The target is an endonuclease from Actinomycetota, or possibly one domain of it.

Target sequence: MNATTTITSKAHAAVRRYLEIKGYAVVEDGWAHGQDAVDFIARDGDALVFITTQVRDNVGEGIPEIARDRKAFERIAAAYLTDADITDCAVRLDTVSLLVIGNDRALLKHHINALGEVG

Starting antibody Fv, with VH and VL each numbered sequentially: VH: EVKLVESGGDLVKPGGSLKLSCAASGFTFSDYYMSWVRQTPDKRLEWVATITLDGGVTYYPDSVKGRFTISRDNAKNTLYLQMSSLKSEDTAMYYCARRASYSIGALDYWGQGTTVTVSS VL: DIELTQSPSSLTVTAGEKVTMSCKSSQSLYLRGRDKNNLTWYQQKPGQPPKLLIYWASTRYSGVPDRFTGSGSGRDFTLTISSVQAEDLAVYYCQNYYGSRATFGAGTKLELK

Backbone model:
């Protein structure tokens, strides 16, 4: 059995459920183009939200910080809009970090519009 | 136990239409993206359609775009593939497949397949 | 679009031997944000549908025996079976997902003497 697969699958499902509870409508469950990838693409109202996640289960290292790569986001957002034939849509990047602290417990940190906070 | 069962494969003439079904059980169907993948007589695998959780977005390769329509009925745990303007190169075994939640694009369960033959 | 080239197209070995097969991609499959290569392997036994074997180039799917090892990075990937058994008679396919498209290699057929 692969314990890493089980933890990753549980964490991914947990983030998706969190996004749904927050009112997002998940459109893509993982999407990649070029060397870029996101873990989810979802709608939050009229906006199309690209979501990167990171999961850690080593409590001593704290909640993982996700790099906020504007160029990577711009590339993957442009690629997705083209591939899905979407022409007039607000887009943004969110990040979701998860620190697993028990069997059914995790700390979650969600940065809404993560690139807007910088700029 | 995850189970996917395709049906509706048949012998059809070029230009004809056919609708395939895939009955899903053993998992929460609405939590998973679903795909159709076909295997041609030379044993090559070709992806033909993907549909999102609520059916709001669909994806197709150029070879079938405009001719095939993937759909789902989450209340009935059923995936569909409507095929029209069928060509001889559409002859294949058609598989229903579930997209894994822990990767990008891997298909972790496949049905047994249903055979479509397009012949004059 | 990405092309996946598998080699050899077929091979015949004796049970217990080590087998290595190749999947080469026209473009790098490395994903920077994941620090992983998005290459998947499937096993298709005669008369059966394909089954997921390895994802992320080297991660075994649940229940896959330890004798199966995926390796490689960038454009070059390898599936190794350390001691082939009779039930390993199958065609092995590699697959990549890119821009909402899935692409499969042509397969490597493994036969036993």
């Amino acid at each position: 059995m692969n314990a890493t697969t089980t933890i990753t699958s549980k964490a991914h499902a947990a983030v998706r459920r969190y996004l749904e509870i927050k009112g997002y409508a998940v459109v893509e469950d993982g999407w990649a183009h070029g060397q870029d990838a996101v873990d989810f693409i979802a709608r939050d109202g009229d906006a199309l939200v690209f979501i990167t996640t990171q999961v850690r289960d080593n409590v001593g290292e704290g909640i993982p910080e996700i790099a906020r790569d504007r160029k990577a986001f711009e590339r993957i957002a442009a690629a997705y809009l083209t591939d899905a034939d979407i022409t007039d849509c607000a887009v943004r990047l969110d990040t979701v970090s998860l620190l697993v602290i028990g069997n059914d417990r995790a700390l979650l940190k969600h940065h809404i519009n993560a690139l807007g906070e910088v700029g | 136990e995850v189970k996917l069962v395709e049906s509706g494969g048949d012998l059809v003439k070029p230009g004809g239409s056919l609708k395939l079904s895939c009955a899903a059980s053993g998992f929460t169907f609405s939590d998973y993206y679903m795909s159709w993948v076909r295997q041609t007589p030379d044993k090559r695998l070709e992806w033909v359609a993907t549909i999102t959780l609520d059916g709001g977005v669909t994806y197709y390769p150029d070879s079938v775009k405009g001719r095939f329509t993937i759909s789902r009925d989450n209340a009935k745990n059923t995936l569909y593939l409507q095929m029209s303007s069928l060509k001889s190169e559409d002859t294949a075994m058609y598989y229903c497949a579930r997209r894994a939640s822990y990767s990008i694009g891997a298909l972790d369960y496949w049905g047994q397949g249903t055979t479509v033959t397009v012949s004059s | 679009d990405i092309e996946l080239t598998q080699s050899p197209s077929s091979l015949t070995v004796t049970a217990g031997e080590k087998v290595t097969m190749s999947c080469k991609s026209s473009q790098s499959l490395y994903l920077r944000g994941r620090d992983k290569n998005n290459l998947t392997w499937y096993q298709q036994k005669p008369g059966q549908p394909p089954k997921l074997l390895i994802y992320w180039a080297s991660t075994r799917y649940s229940g896959v025996p330890d004798r199966f090892t995926g390796s490689g990075s960038g454009r070059d990937f390898t599936l190794t079976i350390s001691s082939v058994q009779a039930e390993d008679l199958a065609v092995y396919y590699c697959q990549n997902y890119y821009g909402s498209r899935a692409t499969f290699g042509a397969g490597t057929k493994l036969e036993l003497k």

All structures and binding effects here are computed, not measured, and may be mistaken.

Round 1 tries VL R32S in CDR-L1. Arg32 hydrogen-bonds to target Gln35 and forms a salt bridge with target Asp36, but also lies near the like charge of target Arg75. Predicted binding is about the same, so the starting design remains the template. Serine keeps only the backbone-to-backbone bond with Gln35; relief from repulsion may offset the lost side-chain contacts.

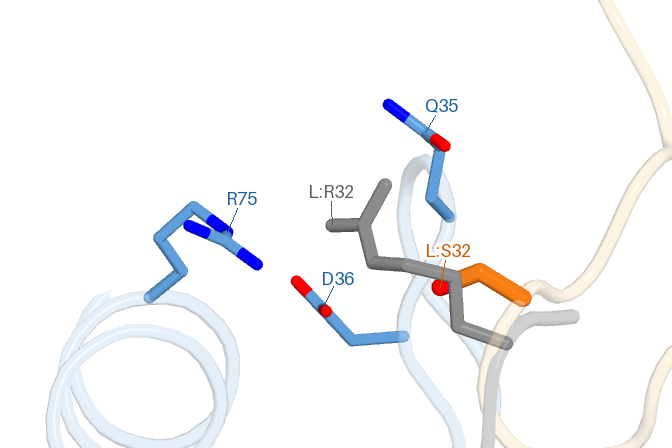
VL R32S, with the old side chain in gray, the new one in orange, and target Gln35, Asp36 and Arg75 in blue. Each close-up shows one of several predicted models, with close polar atoms joined by dashes; some don't hold up in repeat predictions, and the text doesn't count them.

Round 2 makes VL S100P in CDR-L3, where the serine hydrogen-bonds to target Trp31. Predicted binding is weaker, and the mutation is dropped. The complex cannot be modelled reliably, but proline lacks the hydroxyl and restricts the backbone, either of which could matter.

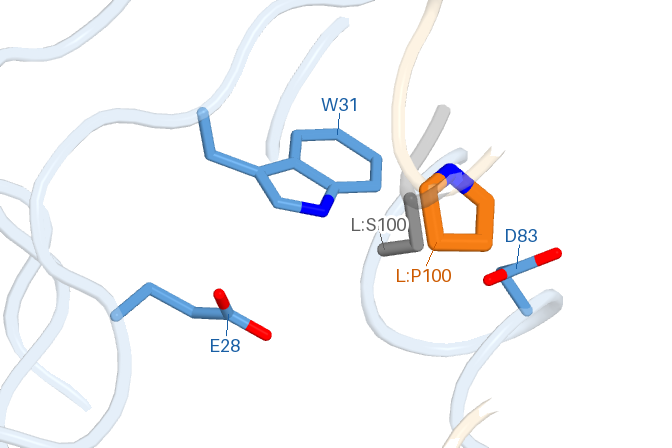
VL S100P beside target Glu28, Trp31 and Asp83.

Round 3, VL R32N, again replaces the arginine that contacts target Gln35 and Asp36. Predicted binding hardly moves, and the template stays. Asparagine preserves the hydrogen bonding to Gln35 without the salt bridge. Arginine, serine and asparagine all make the backbone bond, which may count for more than the side chain.

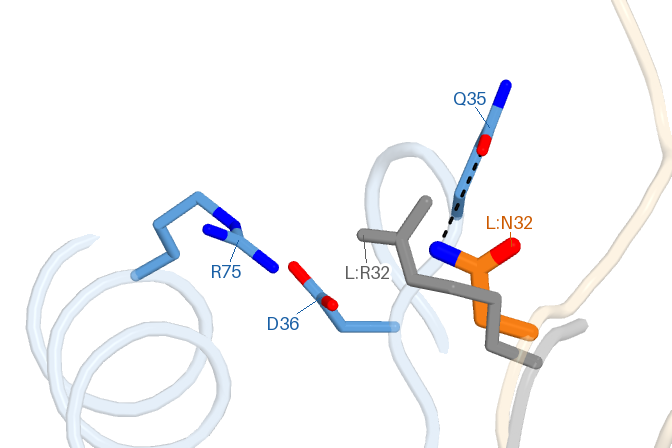
VL R32N with target Gln35, Asp36 and Arg75.

In round 4, VH I104T alters a CDR-H3 residue resting against target Gly30. Predicted binding comes out weaker, so isoleucine stays. The new contacts are uncertain, but a smaller, more polar threonine probably covers the exposed backbone at this glycine less well.

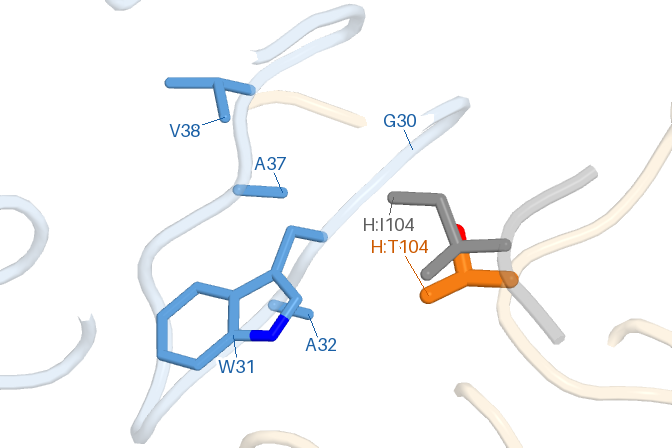
VH I104T near target Gly30, Trp31 and Ala32.

Round 5 tests VH R99H in CDR-H3, where the arginine only grazes target Asp29 and Gly30. Predicted binding is much weaker, and the template is kept. No dependable structure emerges, and such light contacts do not explain so large a loss. A positive charge near the target's acidic Glu28 and Asp29 may be important, or arginine may support the loop's shape.

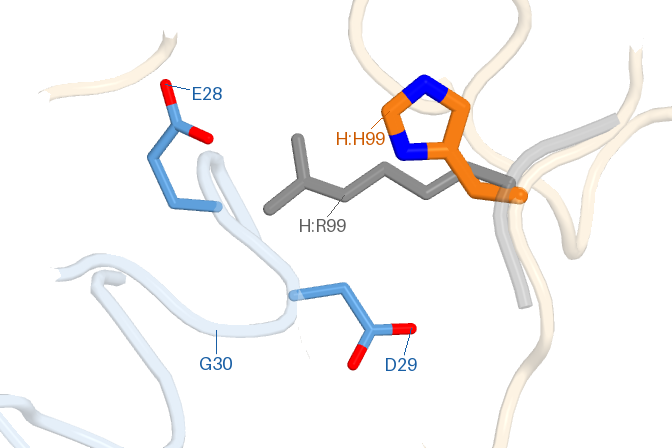
VH R99H laid onto the template's pose, with target Glu28, Asp29 and Gly30.

Round 6 combines VL L31R and VL Y55D. Leu31 in CDR-L1 lies against target Ala32 and Gln35, while framework Tyr55 brushes target Thr5. The pair makes predicted binding much weaker and is discarded. Both mutations put a charge in place of a largely nonpolar side chain, but the variant's placement is uncertain and neither can be blamed individually.

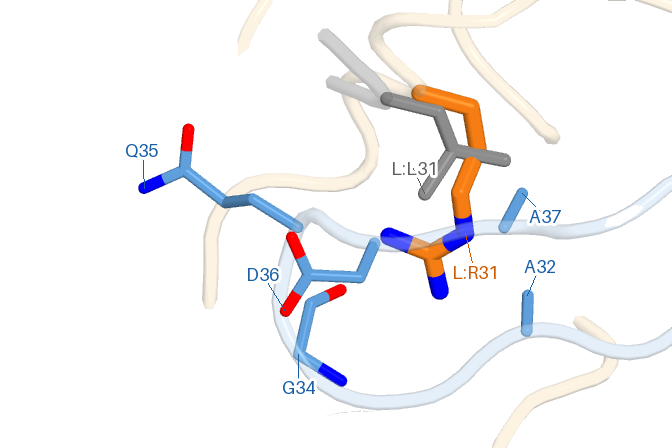
VL L31R superimposed on the template's pose, near target Ala32, Gln35 and Asp36.

Round 7 pairs VH L53Y with VH S101R. Leu53 in CDR-H2 leans on target Arg16, and Ser101 in CDR-H3 just reaches the target's helical Ser9 and His12. Predicted binding is stronger, and this variant becomes the template.

Tyr53 keeps the Arg16 contact, extends to target Val26 and hydrogen-bonds to target Asp29. Arg101 lies along Ser9 and His12, hydrogen-bonding to the serine. Elsewhere, VH Arg99 gains a salt bridge with Asp29, and VH Asp31 trades a backbone hydrogen bond to Arg16 for a salt bridge with target Arg17. The longer side chains probably fill the interface better, though this round cannot divide the credit.

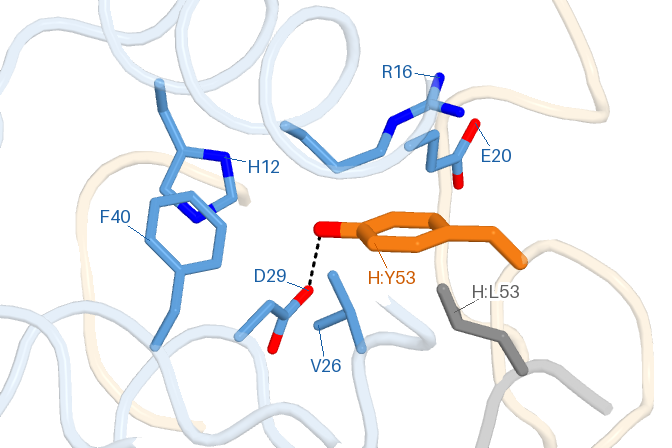
VH L53Y among target Arg16, Val26 and Asp29.

Round 8 introduces VH R101Y and VL Y98R, replacing the arginine along target Ser9 and His12 and the CDR-L3 tyrosine against target His33. Predicted binding is much weaker, and neither is carried forward. Without a trustworthy model of the complex, the loss could lie at either site or both.

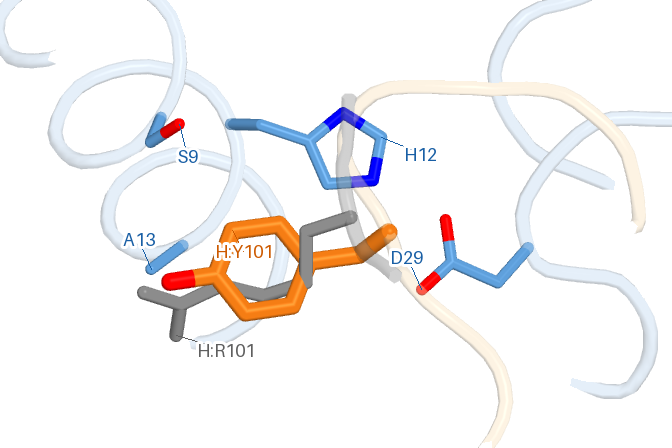
VH R101Y with target Ser9, His12, Ala13 and Asp29.

Round 9 makes VL L31H alone, at the leucine touching target Ala32 and Gln35. The result is much weaker predicted binding, so leucine stays. The new contacts cannot be assigned, but a rigid, polar ring may fit poorly where a branched hydrocarbon sat.

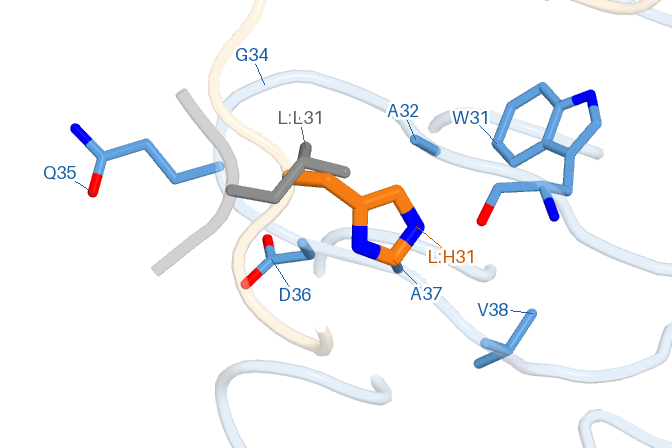
VL L31H laid onto the template's pose, near target Ala32, Gly34 and Gln35.

Round 10 is the reversion VH R101S, removing the arginine that lies along target Ser9 and His12. Predicted binding is weaker, and Arg101 is retained. Serine still hydrogen-bonds to Ser9 but no longer covers the helix, and VH Arg99 loses its salt bridges to target Glu28 and Asp29. Arg101 therefore appears to contribute to the gain in round 7, plausibly through its size.

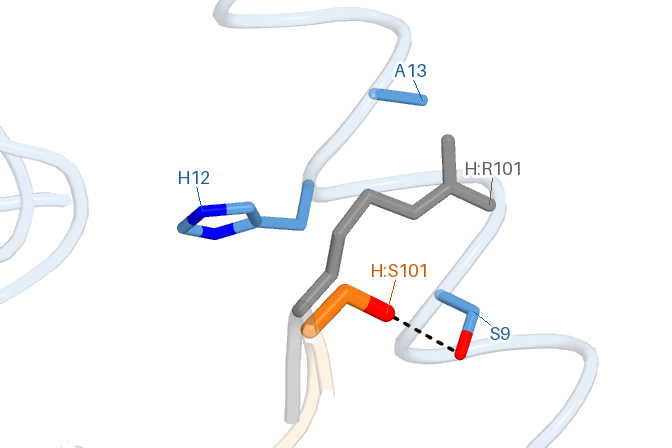
VH R101S facing target Ser9, His12 and Ala13.

Round 11 tries VL L31N at the contact with target Ala32 and Gln35. Predicted binding is much weaker, leaving the template unchanged. There is no reliable structure, but asparagine is close to leucine in size, which suggests that the position needs a nonpolar surface.

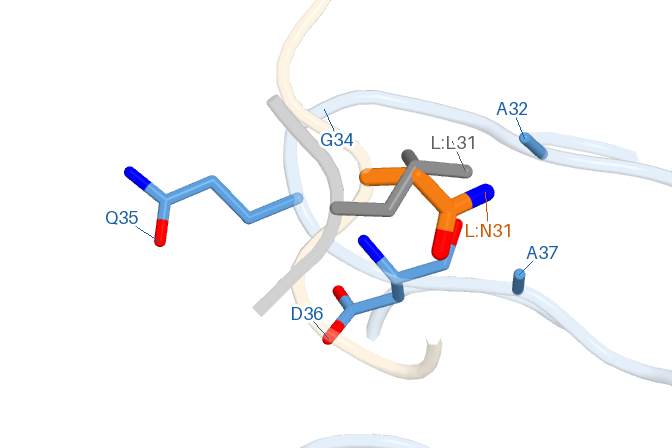
VL L31N overlaid on the template's pose, with target Ala32, Gly34 and Gln35.

Round 12 joins VH Y59N and VH Y102W. Tyr59 in CDR-H2 hydrogen-bonds to target Glu28 and the backbone of target Val27, while Tyr102 in CDR-H3 skims target Thr6, Ile7 and Ser9. Predicted binding is essentially unchanged, and the pair is not adopted. Asn59 scarcely reaches Glu28, whereas Trp102 settles against target Thr5 and Ser9. A loss and a gain may cancel, or both effects may be small.

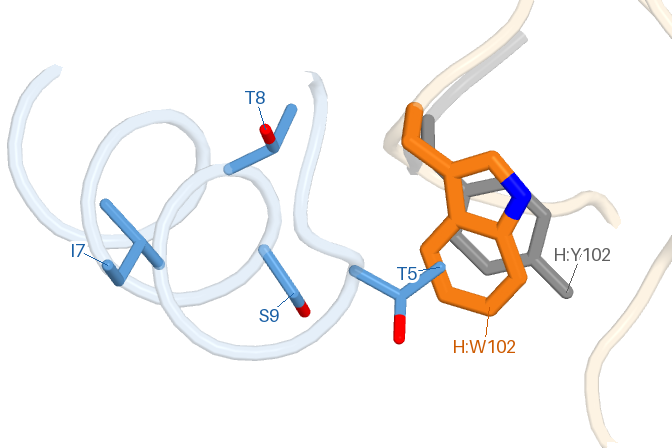
VH Y102W beside target Thr5, Ile7, Thr8 and Ser9.

Round 13 tests VL G33A with VL Y97M. Gly33 in CDR-L1 lightly touches target Gln35, and Tyr97 in CDR-L3 hydrogen-bonds to target Glu28. Together they give weaker predicted binding and are set aside. Ala33 meets target Ala37, but Met97 finds no lasting partner. VH Thr52 and Val57 also lose target Val27, VH Arg99 loses its bridge to target Asp29, and VH Arg101 nears the like charge of target Arg16. Either mutation could be shifting how the Fv sits.

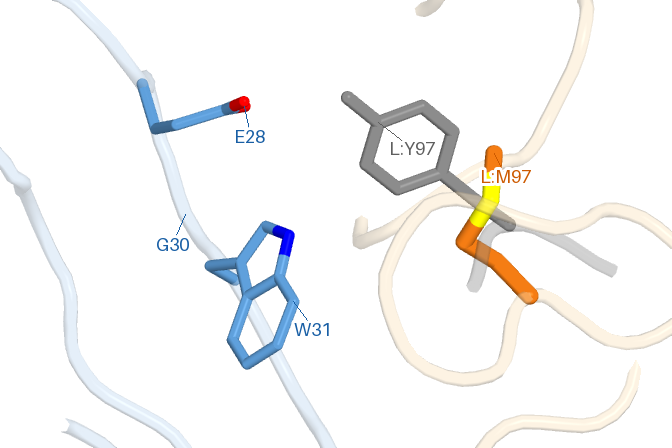
VL Y97M with target Glu28, Gly30 and Trp31.

Round 14 makes VH Y33I in CDR-H1. The tyrosine covers target Val27, Glu28 and Asp29 and hydrogen-bonds to the backbone of Val27 and Glu28. Predicted binding is stronger, and Ile33 joins the template. Isoleucine keeps only the Asp29 contact, so the contacts do not explain the gain. A more compact side chain might let its neighbours settle better.

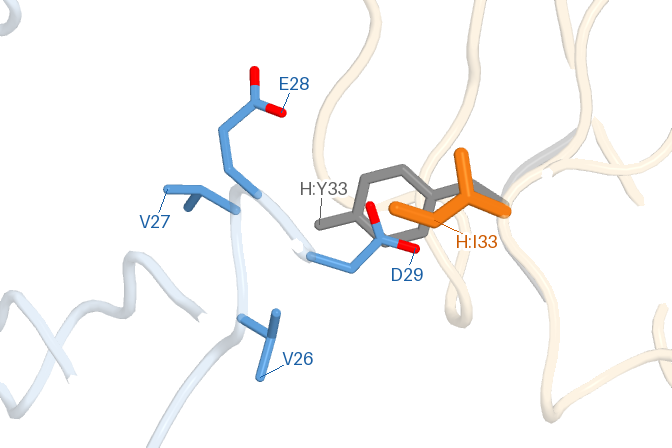
VH Y33I next to target Val26, Val27, Glu28 and Asp29.

In round 15, VH R99P replaces an arginine that now forms salt bridges with target Glu28 and Asp29. Predicted binding is much weaker, so Arg99 stays. Proline makes no consistent target contact, and VL Tyr97 loses its bond to Glu28, although VL Ser100 gains one to target Asp83. As with histidine, lost charge and reach are a likely cause, and proline may also distort CDR-H3.

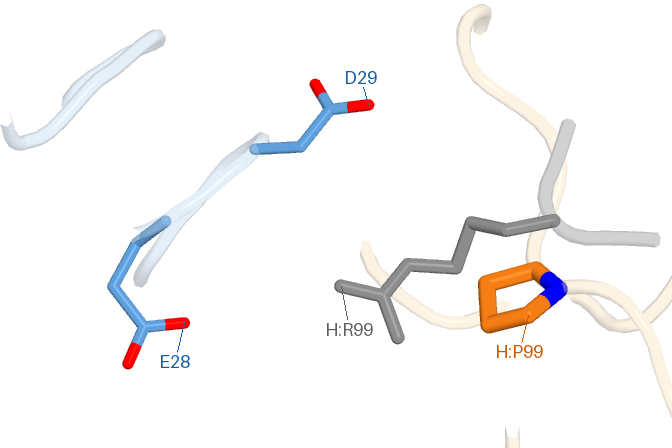
VH R99P opposite target Glu28 and Asp29.

Round 16 tries VH R101Y on its own. Arg101 spans target Ser9, His12 and Ala13 and hydrogen-bonds to Ser9. Predicted binding holds about level, and the template keeps arginine. Tyrosine covers the same residues without the hydrogen bond, suggesting that bulk matters more here than charge. This also points to VL Y98R as the likely problem in round 8, although the template has since changed.

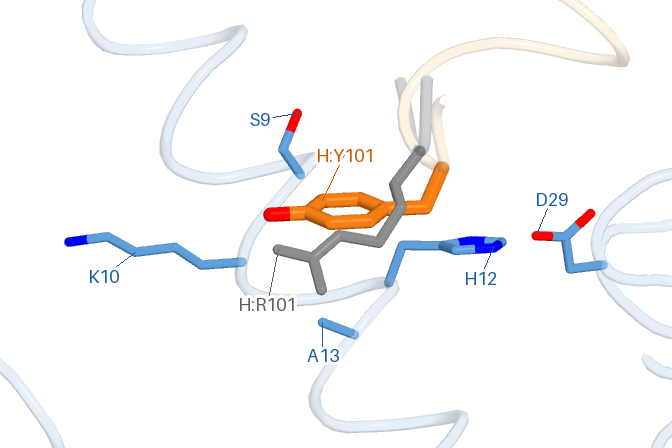
VH R101Y alongside target Ser9, His12 and Ala13.

Round 17 introduces VH Y59R, where the tyrosine rests on target Glu28 and hydrogen-bonds to it. Predicted binding is stronger, and the mutation is kept. Arg59 forms a salt bridge with Glu28 and a hydrogen bond with target Tyr80. VH Tyr102 gains contact with target Met1 and Thr5, and VL Arg34 bonds to the backbone of target Val38. Meanwhile, VH Tyr53 lets go of target Asp29, and VH Arg99 gives up its bridge to Glu28. The benefit may come from Glu28 and Asp29 each having an arginine of its own.

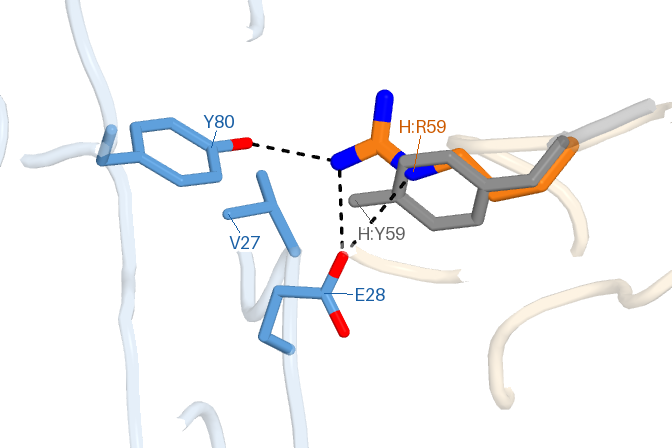
VH Y59R with target Val27, Glu28 and Tyr80.

The best design overall carries VH Y33I, L53Y, Y59R and S101R with an unchanged VL, and its predicted binding is much stronger than that of the starting Fv.

Final sequence: VH: EVKLVESGGDLVKPGGSLKLSCAASGFTFSDYIMSWVRQTPDKRLEWVATITYDGGVTRYPDSVKGRFTISRDNAKNTLYLQMSSLKSEDTAMYYCARRARYSIGALDYWGQGTTVTVSS VL: DIELTQSPSSLTVTAGEKVTMSCKSSQSLYLRGRDKNNLTWYQQKPGQPPKLLIYWASTRYSGVPDRFTGSGSGRDFTLTISSVQAEDLAVYYCQNYYGSRATFGAGTKLELK

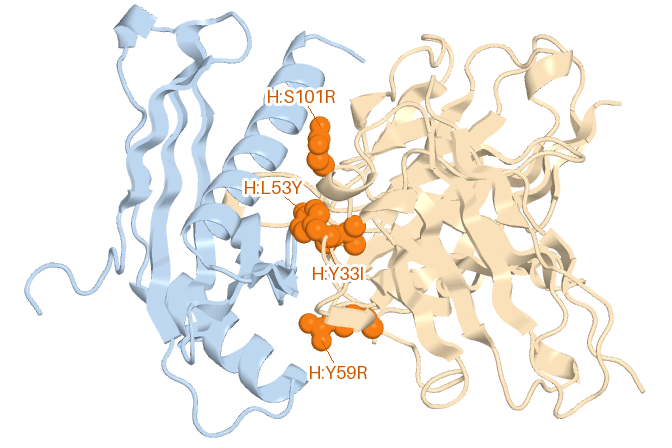
The whole final complex, with the target in pale blue, the binder in pale orange and the side chains that differ from the start as orange spheres.

The predictions favor long, positive side chains facing the target's acidic Glu28 and Asp29, supplied by VH Arg59 and Arg99. Over the target helix at Ser9, His12 and Ala13, they favor a large residue at VH 101, with arginine and tyrosine about equal. Branched nonpolar side chains do best among those tried at three sites: VL Leu31 against target Ala32 and Gln35, VH Ile104 against target Gly30, and VH Ile33 against target Asp29. Tyrosines at VH 53, VL 97 and VL 98 look worth keeping, though each is tested only alongside another mutation.

VL 32 tolerates smaller polar residues that preserve its backbone bond. The changes the predictions disfavor are polar replacements at VL 31 or VH 104, histidine or proline at VH 99, a short side chain at VH 101, and proline at VL 100.